The target is the CRISPR-associated endoribonuclease Cas2 from Bacillaceae: MRSEMLQRKYYLICYDIENTKKRNKLAKWLLNYGIRVQKSVFEAYLSERDLEEMMQGAKPFIENGDSLRVYELTSEAYRNKRVIGEQLDYLPWENVII

The starting antibody Fv, numbered sequentially along each of its heavy and light chains, is: VH: QVQLKESGPGLVAPSQSLSITCTVSGFSLNQIDVHWVRQPPGKGLEWLGMMKFFNKKYYNSALKSRLSISKDNSKSQVFLKMNSLQTDDTAMYYCASDLNGDDYLVDYWGQGTSVTVSS VL: DIVMTQSPSSLAMSVGQKVTMNCKSSQSLYSSTYNANLLAWYQQKPGQSPKLLIYFASNRFSGVPDRFIGSGSGTDFTLTISSVEAEDLADYFCQQSVSSSATFGGGTKVEIK

Backbone model:
């Protein structure tokens, strides 16, 4: 089996983008990598390489005053999240067993 | 363990389109990346592209205009389409998987399906 | 695209001999992201699909015998079979995974005398 360096990790991706057109393009770009859980929040399960590609492709949509933040989550933190209101029933990567 | 099996047309006429199906068992397509690689008779390996378990696709830059990769999660199938076939597209076509790995490292390979392009 | 060049194109060895084959890339395969050279080796026995032998230039994949040794860095890489066995009759391919358009070397055919 390959090394732990290749292992995928959970990420929380949050952004605050002023320009509506660029914000919509960023969201479409992020759909290549994860699922949209709130208007400006995505969850993703990515290798380090996929994460870097995602971040590089996001740069053109970030202007002065805008931000995109990425938080790495442990599997425990991700699994134990709590939701009030509408929640997603399907998380396609949650049951990966290798 | 993951198993992959290719199914294709065998013989195809020049200028027509190729469609190959990779059927995956042992893992969900939502959990693995699938690569396509071909090997002309007596020659080396040529990477064609890949489908990430999320929706991102990558293609060999020299062949990109002729290639399309798609999947059907409910059938556990990944599809390769190649347009405008010529005789030099004759090859063994493989699908291969990357389980929890780098986008381009392939852990497990299908048996391959032979495609001959001739008139 | 990164060009991968393998040498020699073929070789023949007796059982027990040391086999060495080389792979050169047109660009460095070092990735600071992984702190590793993104170079893999595959073995393809006659009539069979390829199988992964070595990843990150020197790490043996699960189930690969200790006689298979990957080494090198940057643009120059070597696969060594320390004491070749009859079952090692195969084509061997290197592959870079630094770019999104991955490429394979042309292969080295190993024959057993």
């Amino acid at each position: 089996m390959r090394s732990e360096m290749l292992q995928r990790k959970y990420y929380l991706i949050c952004y605050d983008i002023e320009n509506t057109k660029k914000r919509n393009k960023l969201a479409k770009w992020l759909l290549n990598y994860g699922i949209r859980v709130q208007k400006s929040v995505f969850e993703a399960y990515l290798s380090e390489r996929d994460l870097e590609e995602m971040m590089q492709g996001a740069k053109p949509f970030i202007e002065n005053g805008d931000s995109l933040r990425v938080y790495e989550l442990t599997s425990e933190a991700y699994r134990n999240k709590r939701v009030i209101g509408e929640q997603l029933d399907y998380l396609p990567w949650e049951n990966v067993i290798i | 363990q993951v198993q992959l099996k290719e199914s294709g047309p065998g013989l195809v006429a020049p200028s027509q389109s190729l469609s190959i199906t990779c059927t995956v068992s042992g893992f969900s397509l939502n959990q693995i990346d699938v690569h396509w690689v071909r090997q002309p008779p007596g020659k080396g390996l040529e990477w064609l592209g890949m489908m990430k378990f999320f929706n991102k696709k990558y293609y060999n830059s020299a062949l990109k205009s002729r290639l399309s990769i798609s999947k059907d999660n409910s059938k556990s199938q990944v599809f390769l389409k190649m347009n405008s076939l010529q005789t030099d597209d004759t090859a063994m076509y493989y699908c291969a998987s990357d389980l929890n790995g780098d986008d381009y490292l392939v852990d497990y390979w299908g048996q391959g399906t032979s495609v001959t392009v001739s008139s | 695209d990164i060009v991968m060049t393998q040498s020699p194109s073929s070789l023949a060895m007796s059982v027990g001999q040391k086999v060495t084959m080389n792979c050169k890339s047109s660009q460095s395969l070092y990735s600071s992201t992984y702190n590793a050279n993104l170079l893999a080796w595959y073995q393809q026995k006659p009539g069979q699909s390829p199988k992964l032998l070595i990843y990150f230039a020197s790490n043996r994949f699960s189930g690969v015998p200790d006689r298979f040794i990957g080494s090198g860095s940057g643009t120059d890489f070597t696969l060594t079979i320390s004491s070749v066995e009859a079952e090692d009759l195969a084509d061997y391919f290197c592959q870079q995974s630094v770019s999104s358009s991955a490429t394979f070397g042309g292969g080295t055919k190993v024959e057993i005398k």

Every structure and outcome here is a computed prediction, and none rests on measurement.

What is the expected effect of heavy F54L and heavy G101P on the starting design? They are expected to diminish binding. Neither the start nor this variant has a reliably modelled position on the target, so the comparison is uncertain and no contacts explain it. The starting design remains the current lead.

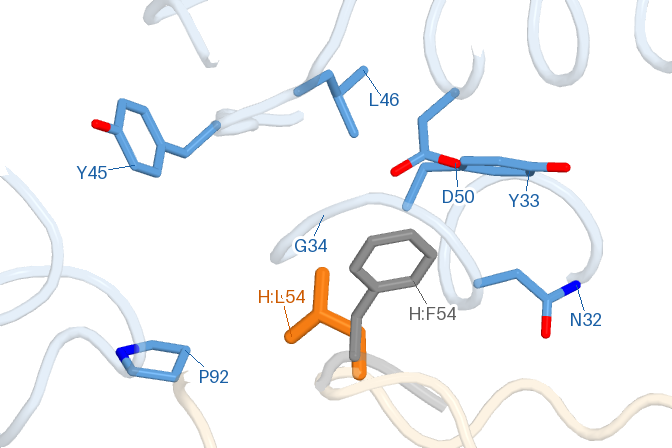
Heavy F54L is shown with target N32, Y33, L46 and D50, with the old side chain gray, the new one orange and target residues blue. These views use one predicted model apiece and draw its polar contacts as dashes; the text counts only contacts that most of the models share.

Do heavy N30L and light Y34F make the antibody a weaker binder? Not weaker; far stronger, by prediction, and a well-defined complex emerges. Heavy L30, in CDR-H1, rests against target P92 and W93, while light F34, in CDR-L1, lies against target L6 and R49. Both replacements remove a polar group, which plausibly suits these largely nonpolar contacts, though their shares cannot be separated. This variant becomes the current lead.

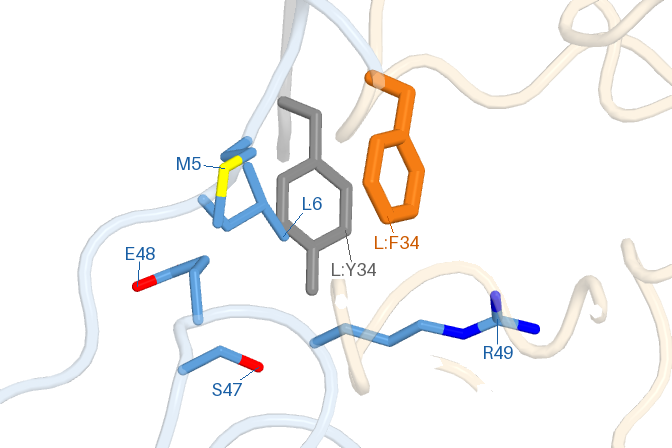
Light Y34F is shown with target M5, L6, S47, E48 and R49.

What consequence do heavy L30Y and heavy K56L have for binding? Predicted binding becomes much weaker, and the pose becomes uncertain. In the current lead, heavy K56 of CDR-H2 lies along target helix residues W29, N32 and Y33, with backbone-to-backbone hydrogen bonding to N32. Branched leucine may follow that surface less well than flexible lysine, or tyrosine may crowd target P92 and W93. Neither replacement is kept.

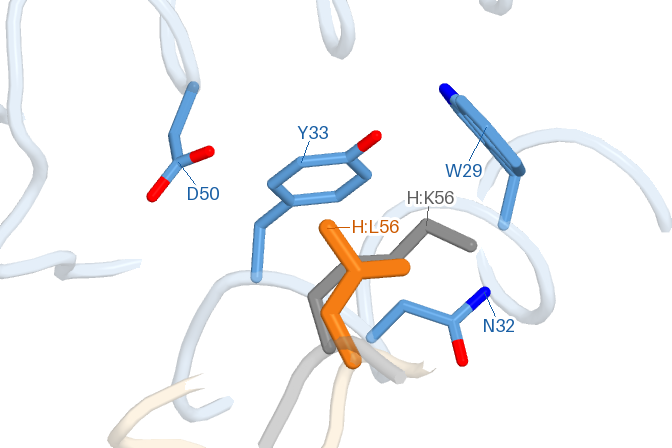
Heavy K56L is shown with target W29, N32, Y33 and D50.

How are heavy D102E and light F34A expected to affect binding? They should diminish it greatly, and the model no longer places the antibody reliably. Heavy D102, in CDR-H3, forms a salt bridge with target R8 and hydrogen bonds to S47 and, through backbone, R49, despite sitting near the like-charged D50. Longer glutamate may upset this geometry, while alanine removes the ring that covers target L6 and R49. The current lead stands.

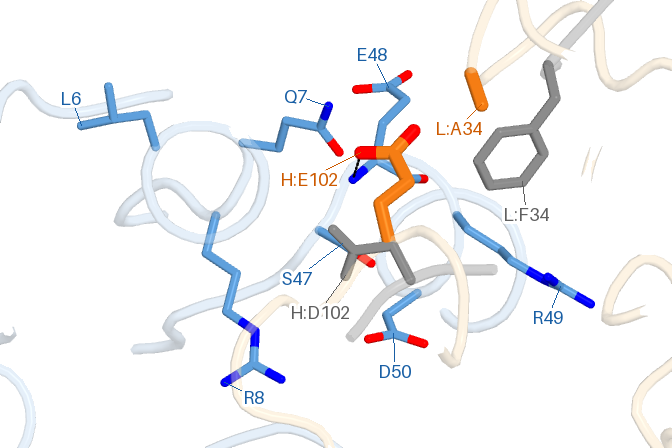
Heavy D102E and light F34A are shown with target L6, R8, S47, R49 and D50.

Is the antibody a weaker binder with heavy K56E and light F56I? Yes, it is predicted to be far weaker, with no dependable pose. Glutamate reverses the charge of the side chain lying along target W29, N32 and Y33, and may be unwelcome on a face that also carries D50 and E53. Isoleucine, in CDR-L2, removes a ring that touches target E4. Either could be responsible, and both are dropped.

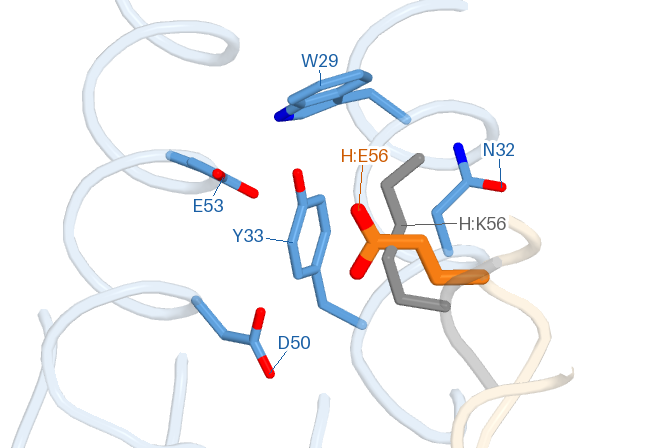
Heavy K56E is shown with target W29, N32, Y33, D50 and E53.

What follows for binding from heavy D103G and light Y55G? Modelled binding becomes much weaker, and the complex loses definition. Heavy D103 in CDR-H3 pairs with the charge of target R2, while light Y55, a framework residue, lies against R2 and hydrogen bonds to the backbone of S3. Glycine offers neither charge nor ring, so the pair probably loosens the hold on the target's N-terminal stretch. The current lead is retained.

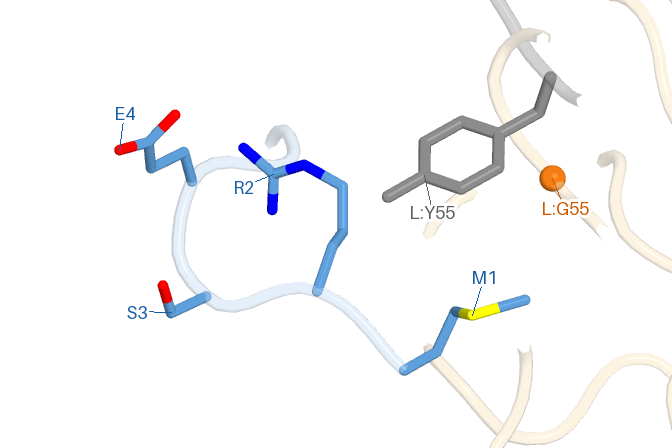
Light Y55G is shown with target M1, R2, S3 and E4.

What effect is expected from heavy G101I and light N59R? A large loss of binding is expected, with no convincing placement. Heavy G101 only grazes target R2 and R8, and light N59 in CDR-L2 makes no lasting contact, so lost contacts explain little. CDR-H3 may need glycine's small size or backbone freedom, which would also fit the earlier proline variant, but neither is tested alone. The pair is discarded.

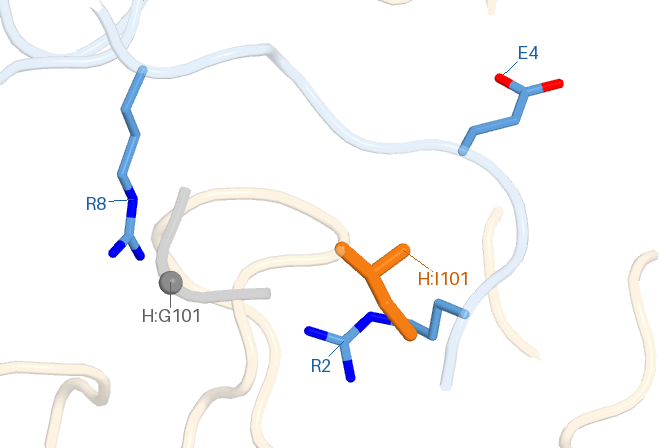
Heavy G101I, laid onto the earlier design's pose, is shown with target R2, E4 and R8.

Would heavy D102T and light F61A weaken the binder? Yes, severely, according to the prediction, which leaves the pose unresolved. Threonine can hydrogen bond but cannot replace the salt bridge from heavy D102 to target R8. Alanine removes the CDR-L2 ring resting on target R2. Each replacement thus takes a partner from a target arginine, a likely reason for the decline. The current lead stays.

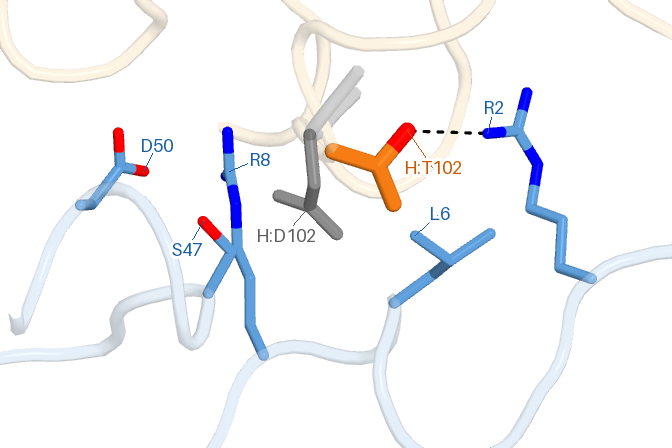
Heavy D102T is shown with target R2, L6, R8, S47 and D50.

What do heavy N55L and heavy K56E do to binding? Computed binding becomes far weaker, and no reliable pose remains. Heavy N55 hydrogen bonds to the backbone of target L31, and both it and heavy K56 meet target N32 backbone to backbone. Leucine has no polar side chain to offer, and glutamate again reverses a charge, so together they may unseat CDR-H2 from this helix. Neither is carried forward.

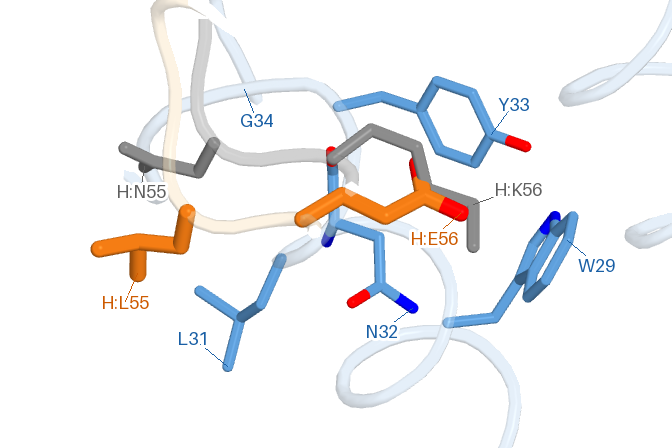
Heavy N55L and heavy K56E are shown with target W29, L31, N32, Y33 and G34.

What is the expected effect of heavy L30Q and heavy F54V? They are expected to enhance binding. Heavy Q30 keeps leucine's contacts with target P92 and W93, so this position can accept a polar side chain. At heavy 54, phenylalanine touches target Y33, L46 and D50, whereas valine touches N32, Y33 and W93. The smaller residue may let CDR-H2 settle more comfortably, though the credit belongs to the pair. This variant becomes the current lead.

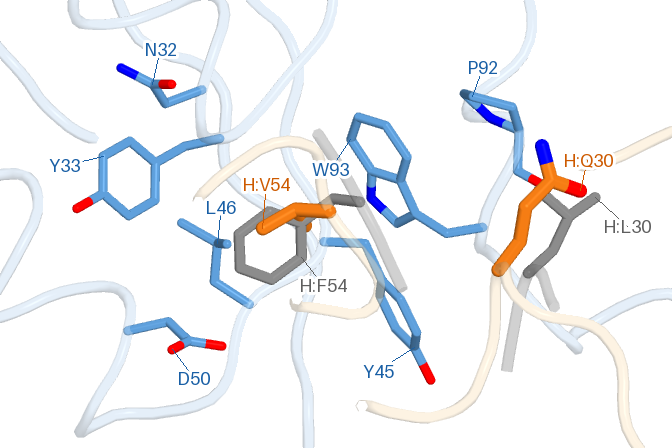
Heavy L30Q and heavy F54V are shown with target N32, Y33, L46, D50, P92 and W93.

Do heavy F53W and heavy Y104I give a weaker binder? Yes, a much weaker one is predicted, without a trustworthy pose. Heavy F53 in CDR-H2 sits against target R8 and W93, where tryptophan may be too bulky. Heavy Y104 in CDR-H3 lies on target R49 and hydrogen bonds to E53, and isoleucine has neither its ring nor its hydroxyl. The current lead is unchanged.

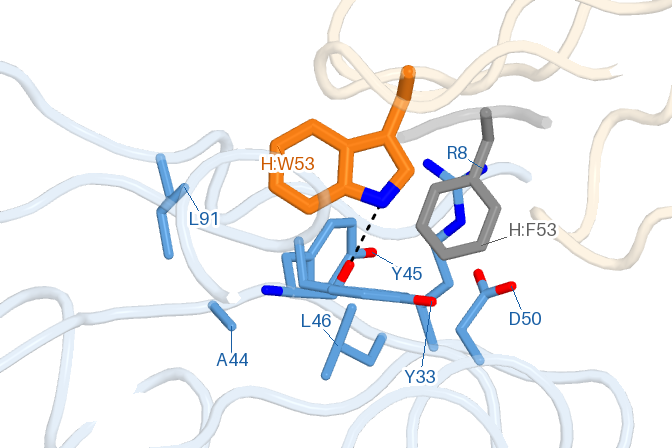
Heavy F53W is shown with target R8, Y33, Y45, L46 and D50.

What consequence do heavy F53V and light S97T have? Predicted binding becomes weaker, and the pose shifts. Heavy V53 still touches target R8 but no longer W93, while light T97 in CDR-L3 preserves the backbone hydrogen bond to target R49. Heavy D33 and L99 gain polar contacts with R8, but heavy K56 loses its contact with target W29 and its backbone bond to N32. A ring at heavy 53 may help keep the loop seated. Both replacements are set aside.

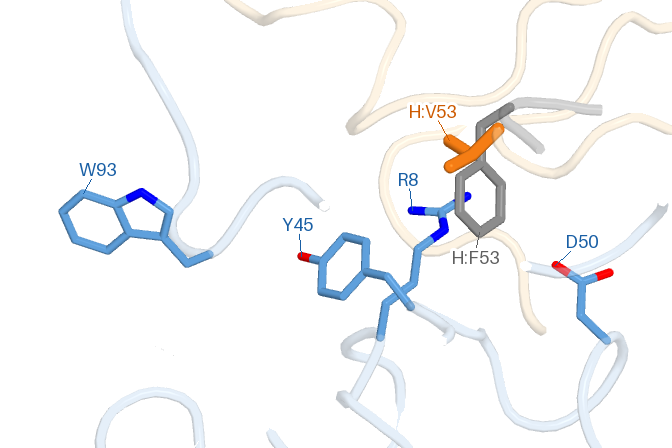
Heavy F53V is shown with target R8, Y45, D50 and W93.

How is heavy F53Y expected to affect binding? It is expected to enhance it. The ring stays against target R8 and now also meets D50, with new hydrogen bonds to D50 and the backbone of S47. Heavy L105 gains a backbone hydrogen bond to target R2. Heavy 30, 53 and 54 all leave target W93, and light F56 leaves E4, but the new bonds apparently outweigh these losses. With only a hydroxyl added, the gain belongs to this replacement, and the variant becomes the current lead.

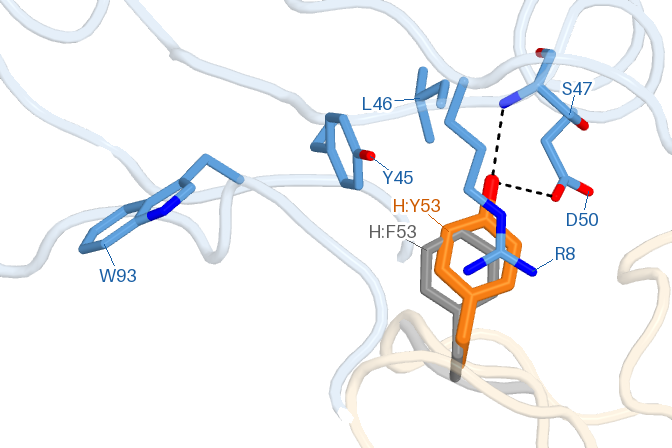
Heavy F53Y is shown with target R8, Y45, L46, S47, D50 and W93.

Is binding weaker with heavy Y58H and light L38F? Yes, it is modelled as weaker. Histidine in CDR-H2 keeps tyrosine's hydrogen bond to target E53, and light 38 in CDR-L1 only brushes target R49 before and after. The visible loss is elsewhere, as light T33 leaves target L6, perhaps because the larger phenylalanine nudges their shared loop. The current lead holds.

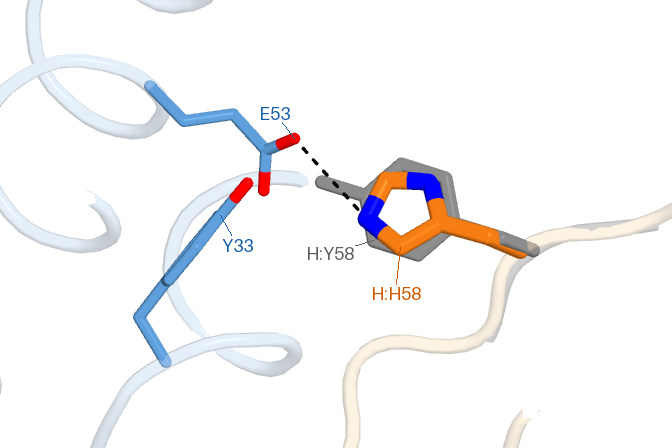
Heavy Y58H is shown with target Y33 and E53.

What happens to binding with heavy Y53S and light S100T? It becomes weaker in the prediction. Heavy S53 hydrogen bonds to target R8 but gives up S47 and D50, while light 100 in CDR-L3 loses a marginal touch on target R49. Heavy N55 and K56 lose hydrogen bonds to target L31 and N32, and heavy D102 loses its salt bridge to R8. New bonds from heavy Q31, D33 and L99 do not appear to compensate. A hydroxyl seems insufficient without the ring's reach, and neither replacement is kept.

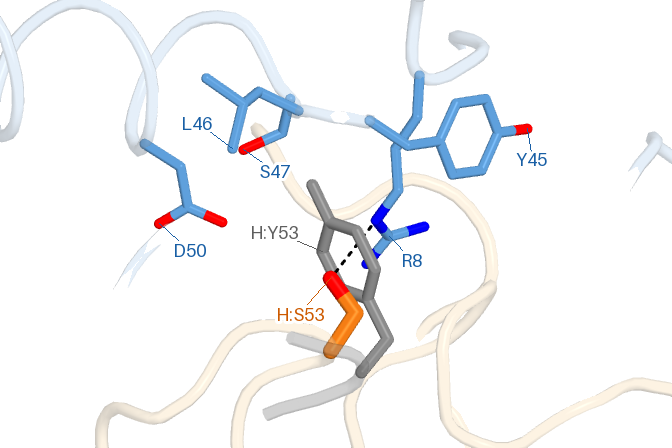
Heavy Y53S is shown with target R8, Y45, L46, S47 and D50.

What is the expected effect of heavy Q30L and light A102S? They are expected to have essentially no effect. Heavy Q30 now only skims target R8 and P92, whereas leucine rests on P92 and V96. Heavy Q31 gains contact with target V96 and light T33 with E48, while light 102 in CDR-L3 has no persistent contact in either form. The added packing brings no clear predicted benefit, so the current lead remains.

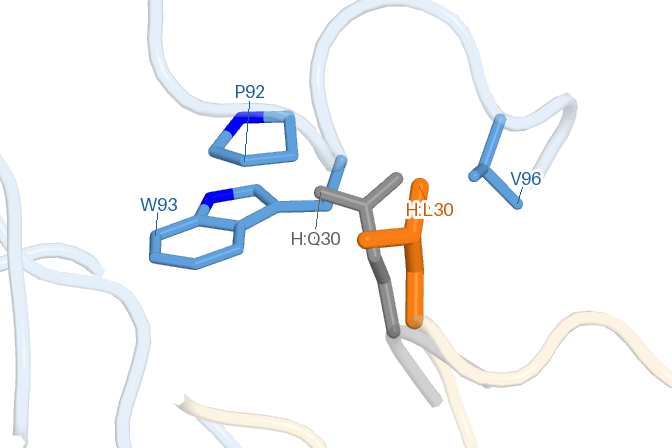
Heavy Q30L is shown with target P92, W93 and V96.

Does light L38F alone make a weaker binder? Yes, a weaker binder is predicted. Both side chains merely graze target R49, but light T33 again leaves target L6, and heavy L105 loses its backbone hydrogen bond to target R2. The extra bulk probably disturbs neighbouring loops, and could account for the earlier decline without any harm from heavy Y58H. The replacement is dropped.

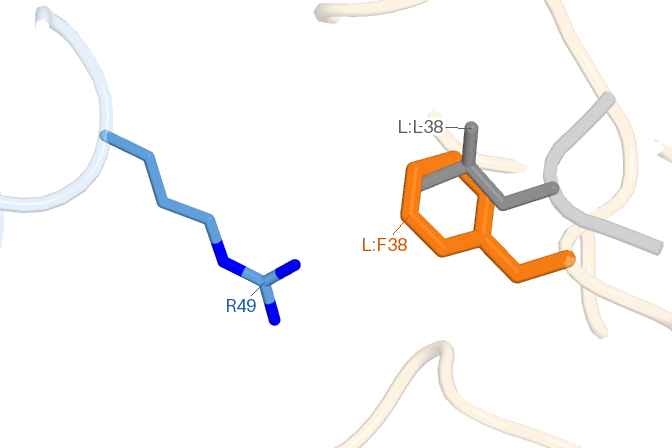
Light L38F is shown with target R49.

The best design overall carries heavy N30Q, F53Y and F54V with light Y34F. It has a confidently modelled interface and is predicted to bind far better than the start.

Its sequence is: VH: QVQLKESGPGLVAPSQSLSITCTVSGFSLQQIDVHWVRQPPGKGLEWLGMMKYVNKKYYNSALKSRLSISKDNSKSQVFLKMNSLQTDDTAMYYCASDLNGDDYLVDYWGQGTSVTVSS VL: DIVMTQSPSSLAMSVGQKVTMNCKSSQSLYSSTFNANLLAWYQQKPGQSPKLLIYFASNRFSGVPDRFIGSGSGTDFTLTISSVEAEDLADYFCQQSVSSSATFGGGTKVEIK

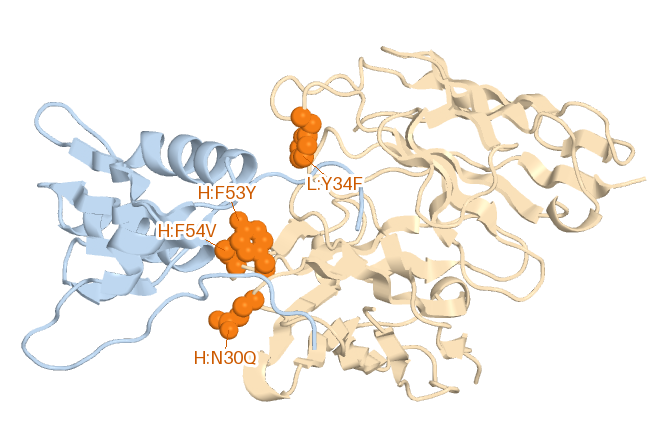
The final complex is shown with the target pale blue, the binder pale orange and side chains that differ from the start as orange spheres.

The predictions favor a binder that meets the target's arginines with acids and aromatic rings. Target R2 pairs with heavy D98, D103 and D107 and rests against light Y55 and F61. Target R8 pairs with heavy D102, while R49 lies against heavy Y104 and light F34, which also covers target L6.

In CDR-H2, the clearest preference is tyrosine at heavy 53, whose ring lies on target R8 and whose hydroxyl can reach S47 and D50. Heavy K52 supplies a positive charge for target D50, and heavy Y58 a hydrogen bond to E53. Compact V54, polar N55 and long K56 on the heavy chain fit the target helix from W29 to Y33. Heavy 30 accepts either glutamine or leucine.

The predictions disfavor phenylalanine at light 38. On less certain evidence from paired replacements, they also disfavor shrinking or enlarging the ring at heavy 53, replacing heavy G101, D102 or K56, and removing the acids and rings around target R2 and R49.